Q: What surface of the target does the binder cover?

A: The target is a DUF2185 domain-containing protein from a Chloroflexota bacterium. The site spans strands, loops and a little helix, mixing acidic side chains with hydrophobic patches. Every structure and binding outcome here is computed, and none is measured.

Q: The target sequence is: MGSKQQRWPFPVGPDARAATTKRIVHEGHPILAVVHDIDGDWEFIDNGPLELDDLMLVHLAHIVEHYPEVIEFADLPPGWEARRVDATSDWRRSPLTVEPN

The starting nanobody, numbered sequentially along its chain, is: QVQLQESGGGLVQAGGSLTLSCAVSGLIFSLLAVGWFRQAPGKEREFVAAIELSNGNTYYTDSVKGRFTISRDNAKNTVFLQMNSLKPEDTAVYYCAARNSRSLLGIIREKKYDYWGQGTQVTVSS

What does Leu104Ile, in the binder's CDR3, do?

A: It scores about level with the start, which remains the template, the design to beat. The start has no reliable pose. Here Ile104 lies against target Ile45 and Leu50, and its backbone hydrogen-bonds to Glu43.

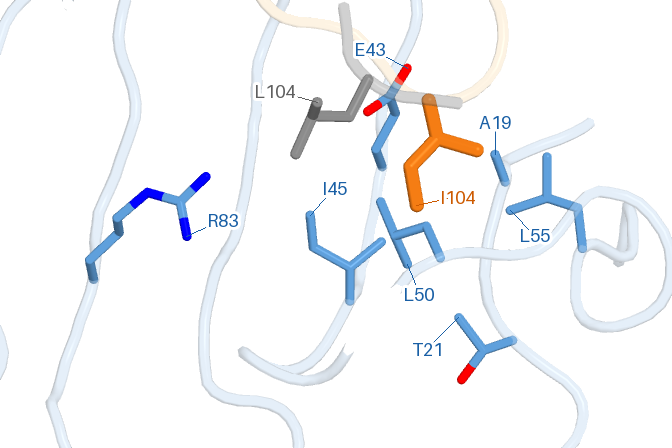
Leu104Ile near target Glu43, Ile45 and Leu50, with the old side chain gray, the new one orange and target residues blue. Throughout, dashed lines are the polar contacts of just the one model drawn; the text counts only contacts that most of the models share.

Q: What about Phe29Lys in CDR1 with Leu104His?

A: The pair is expected to reduce affinity and is dropped. Both changes make hydrophobic positions polar, but neither design docks convincingly, so contacts cannot explain the result.

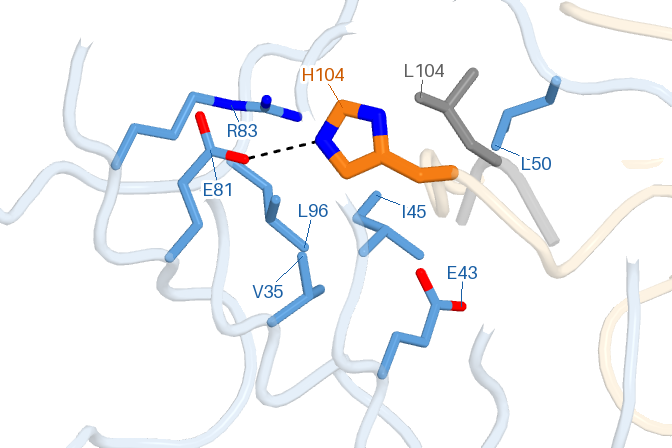
Leu104His near target Glu43, Ile45 and Leu50.

Q: And Leu32Asn in CDR1 with Lys112Gln in CDR3?

A: This candidate scores above the start and becomes the template. A definite pose appears, with Gln112 hydrogen-bonding to target Asp37 and Asp39 and resting against Ile38, while Asn32 grazes Leu96. Glutamine's amide can donate hydrogen bonds to acids, though either change could be responsible.

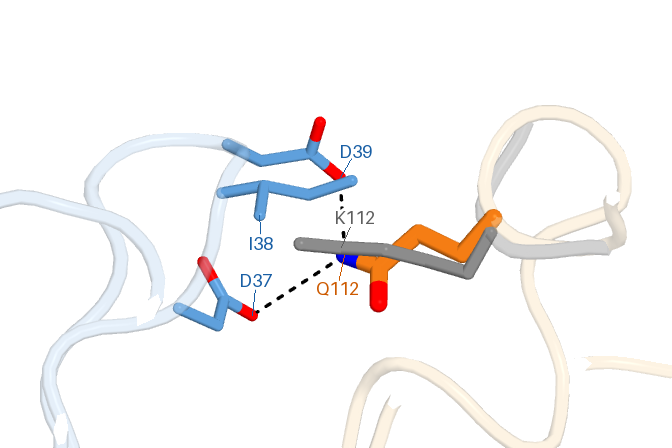
Lys112Gln beside target Asp37, Ile38 and Asp39, with the old binder laid onto the new pose.

Q: What if Asn100Arg accompanies Leu104Ile in CDR3?

A: Together they are expected to enhance affinity, and both are kept. Ile104 preserves leucine's contacts with target Glu43, Leu50 and Leu55. Arg100 only brushes Leu96 and Thr97, whereas asparagine sat against Thr97, and binder Arg102 now meets target Arg83. Added positive charge may suit this acidic surface, but neither change is isolated.

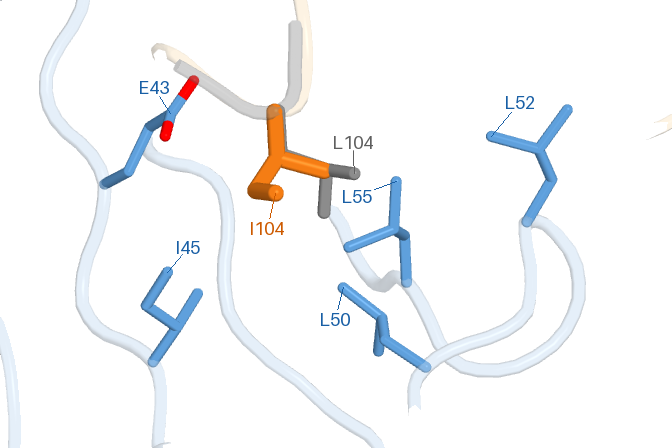
Leu104Ile beside target Glu43, Leu50 and Leu55.

Q: How do Leu27Ile in CDR1 and Leu105Val in CDR3 fare?

A: They score far below the template and are discarded. Ile27 gains contact with target Pro100. Val105 keeps Ala19 and reaches Leu55, but loses leucine's contact with Asp41 and its backbone hydrogen bond to Glu43. The shorter side chain may seat the loop poorly, although Ile27 could contribute.

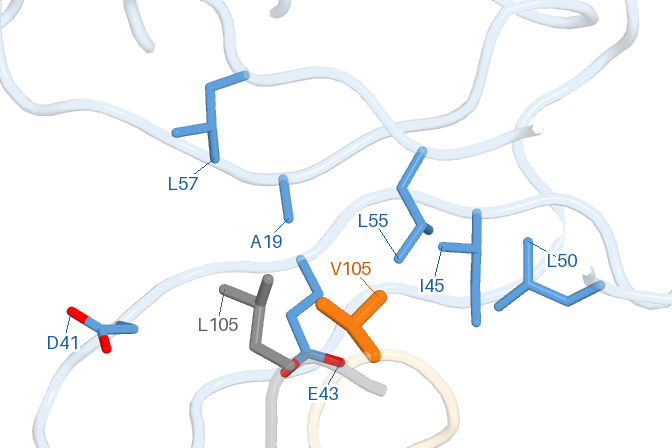
Leu105Val near target Ala19, Asp41, Glu43 and Leu55.

Q: And Leu105Ile alone?

A: A large reduction in affinity is expected, so leucine stays. Ile105 retains the backbone bond to target Glu43 but also loses Asp41, and binder Arg109 gives up its salt bridge to Asp39. Isoleucine and valine both branch next to the backbone, a shape that probably fits badly here.

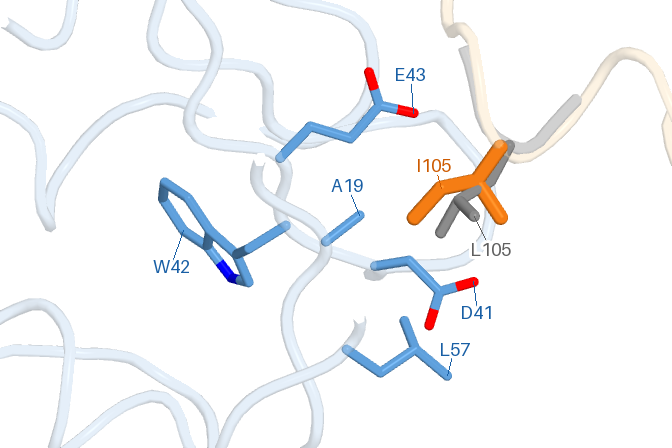
Leu105Ile near target Ala19, Asp41 and Glu43.

Q: What happens with Ile104Tyr?

A: It scores far below the template, which keeps isoleucine. The backbone bond to target Glu43 and contact with Leu50 survive, but the ring leans on Ile45 instead of Leu55. This hydrophobic patch seems to prefer a compact aliphatic side chain.

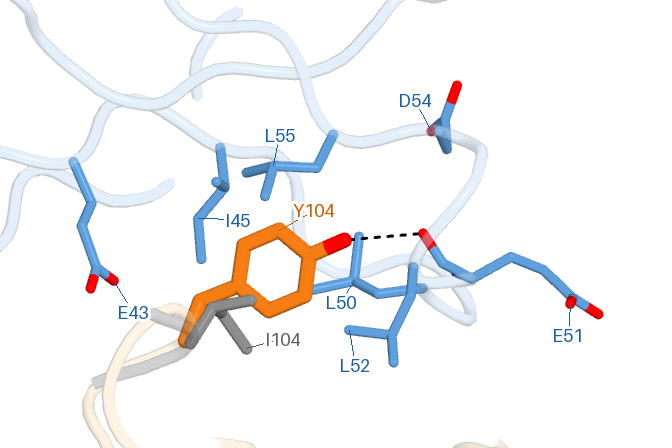
Ile104Tyr among target Glu43, Ile45, Leu50 and Leu55.

Q: What does Ser101Thr in CDR3 do?

A: It is expected to enhance affinity and joins the template. Serine only skims target Leu96 and Thr97, while threonine settles against Ile38. Its extra methyl group plausibly supplies hydrophobic contact, even as binder Arg102 loosens from target Arg83 and binder Ile108 from target Leu52.

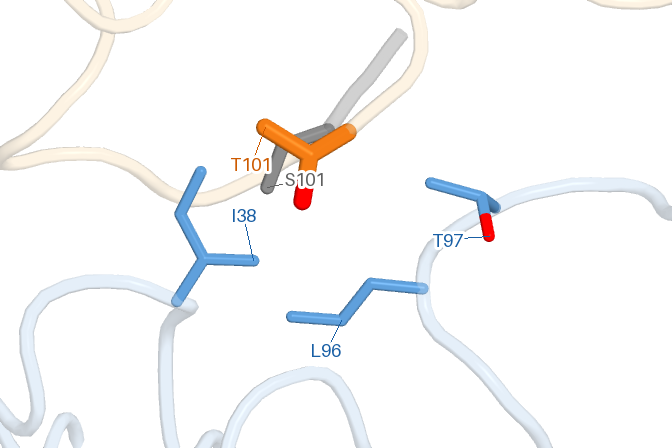
Ser101Thr near target Ile38, Leu96 and Thr97.

Q: And Gln112Arg?

A: This candidate scores far below the template, so glutamine remains. Arg112 turns the hydrogen bonds with target Asp37 and Asp39 into salt bridges. However, binder Arg109 loses its bridge to Asp37, Thr101 leaves Ile38, and Asn32 loses a hydrogen bond to the Leu96 backbone. A long, charged side chain may compete with Arg109 and unsettle its neighbours.

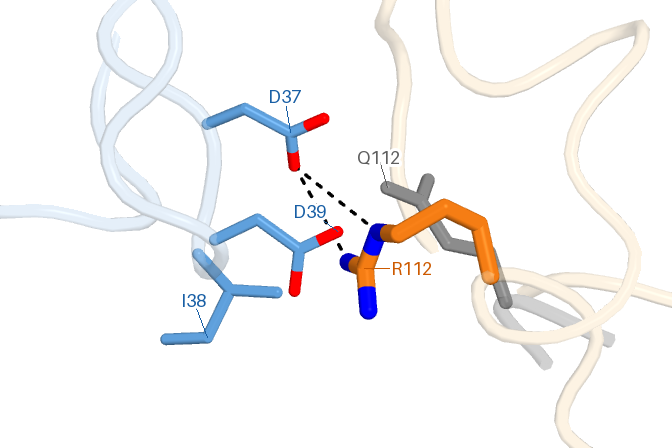
Gln112Arg beside target Asp37, Ile38 and Asp39.

Q: How about Asn32Ser with Arg102Phe in CDR3?

A: Affinity is expected to fall sharply, and neither is adopted. The candidate has no dependable pose. In the template, Asn32 bonds to the backbone of target Leu96, and Arg102 lies against Leu96 and forms a salt bridge with Glu81. Serine has less reach and phenylalanine has no charge, so either could matter.

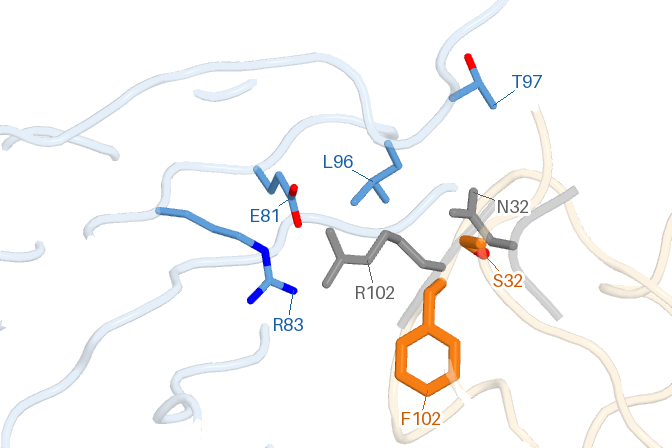
Arg102Phe and Asn32Ser near target Glu81, Arg83, Leu96 and Thr97.

Q: And Arg102His with Ile108Leu, both in CDR3?

A: They score below the template and are left out. His102 hydrogen-bonds to target Glu81 and the Leu96 backbone, and Leu108 sits more fully against Leu52 than isoleucine does. Losing the Glu81 salt bridge may outweigh these gains, but the two effects cannot be separated.

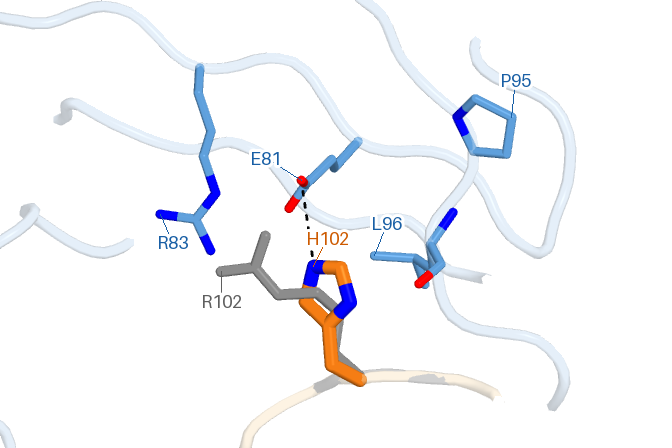
Arg102His near target Glu81, Arg83 and Leu96.

Q: What about Asn57Val and Tyr59Val in CDR2?

A: The pair is expected to reduce affinity, leaving the template unchanged. Position 57 still only grazes target Leu50, and position 59 still meets Leu52. Such similar contacts explain little, though valine may cover Leu52 less well than tyrosine.

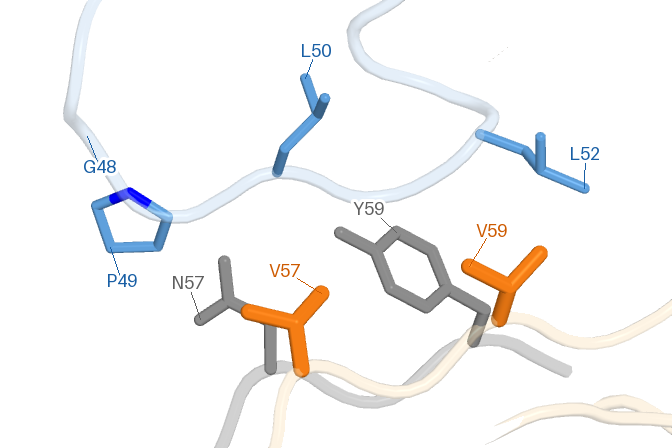
Tyr59Val and Asn57Val near target Pro49, Leu50 and Leu52.

Q: How does Leu105His compare?

A: It scores below the template and is set aside. Histidine keeps leucine's contacts with target Ala19, Asp41 and Glu43 and adds a hydrogen bond to Glu43, but binder Thr101 parts from target Ile38. The extra bond may not repay burying a polar ring.

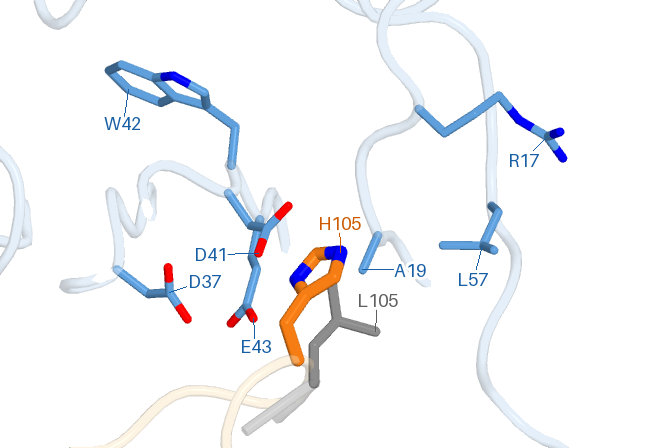
Leu105His near target Ala19, Asp41 and Glu43.

Q: What does Lys111His in CDR3 do?

A: Affinity is expected to rise, and the change is carried forward. Lysine has no lasting contact with the target, whereas histidine rests against Asp39 and hydrogen-bonds to it. The shorter, stiffer side chain probably holds its donor in place more readily.

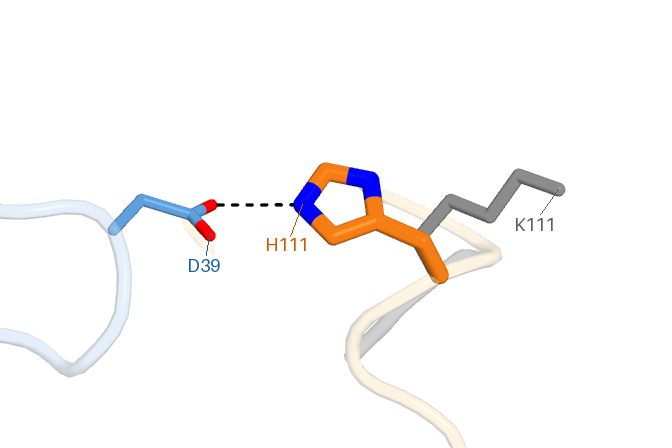
Lys111His beside target Asp39.

Q: And Ser103Lys, also in CDR3?

A: It scores far below the template, which retains serine. Ser103 sits against target Asp37 and hydrogen-bonds to it, while the lysine candidate has no trustworthy pose. There is probably too little room for lysine, despite the complementary charge.

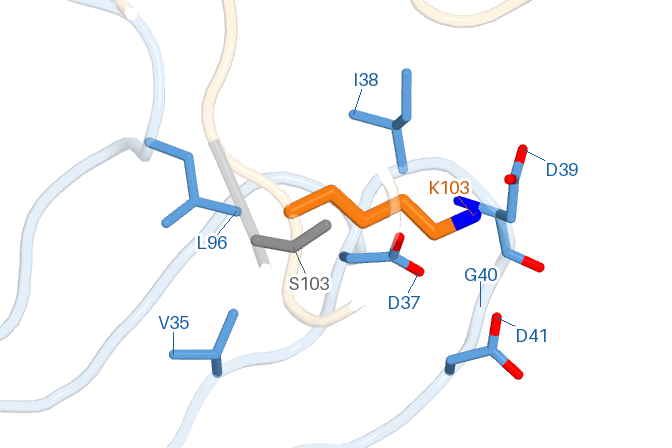
Ser103Lys near target Asp37, Asp39 and Asp41, with the variant laid onto the earlier design's pose.

Q: What about Asn32Tyr?

A: It is expected to reduce affinity greatly and is not kept. The hydrogen bond to the backbone of target Leu96 disappears, and tyrosine finds no stable contact. A small amide apparently suits that backbone better than a bulky ring.

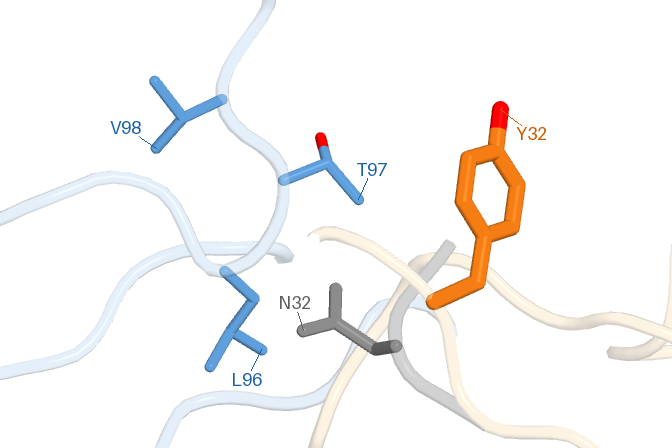
Asn32Tyr near target Leu96, Thr97 and Val98.

Q: Which design is best overall?

A: The one combining Leu32Asn, Asn100Arg, Ser101Thr, Leu104Ile, Lys111His and Lys112Gln. It scores far above the start and has a confidently predicted interface.

Its sequence is: QVQLQESGGGLVQAGGSLTLSCAVSGLIFSLNAVGWFRQAPGKEREFVAAIELSNGNTYYTDSVKGRFTISRDNAKNTVFLQMNSLKPEDTAVYYCAARRTRSILGIIREHQYDYWGQGTQVTVSS

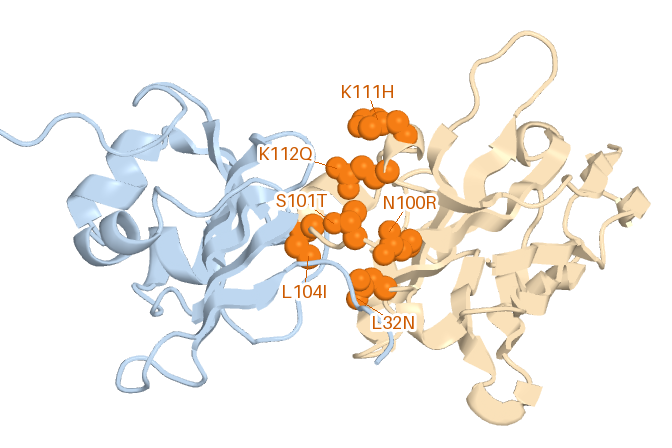
The whole final complex, with the target pale blue, the binder pale orange and side chains that differ from the start as orange spheres.

Q: What does this target want from a binder?

A: The predictions favor a CDR3 that surrounds the target's acidic stretch with hydrogen-bond donors. Binder Arg109 bridges Asp37, Asp39 and Asp41, supported by a small Ser103, His111 and a neutral Gln112. Further along the target, binder Arg102 pairs with Glu81 and Arg100 with Glu99.

They also favor closely fitted hydrophobic contacts: binder Ile104 on target Ile45, Leu50 and Leu55, Leu105 on Ala19, and Thr101 on Ile38. The backbones of 104 and 105 both bond to target Glu43. Outside CDR3, binder Asn32 holds the Leu96 backbone, Phe29 meets Pro100, Tyr59 covers Leu52, and framework Lys65 pairs with Asp53.

They disfavor tyrosine at binder positions 32 and 104, and isoleucine or histidine at 105. Positive charge needs careful placement, since lysine at 103 and arginine at 112 are each expected to reduce affinity sharply, even beside the target's acids.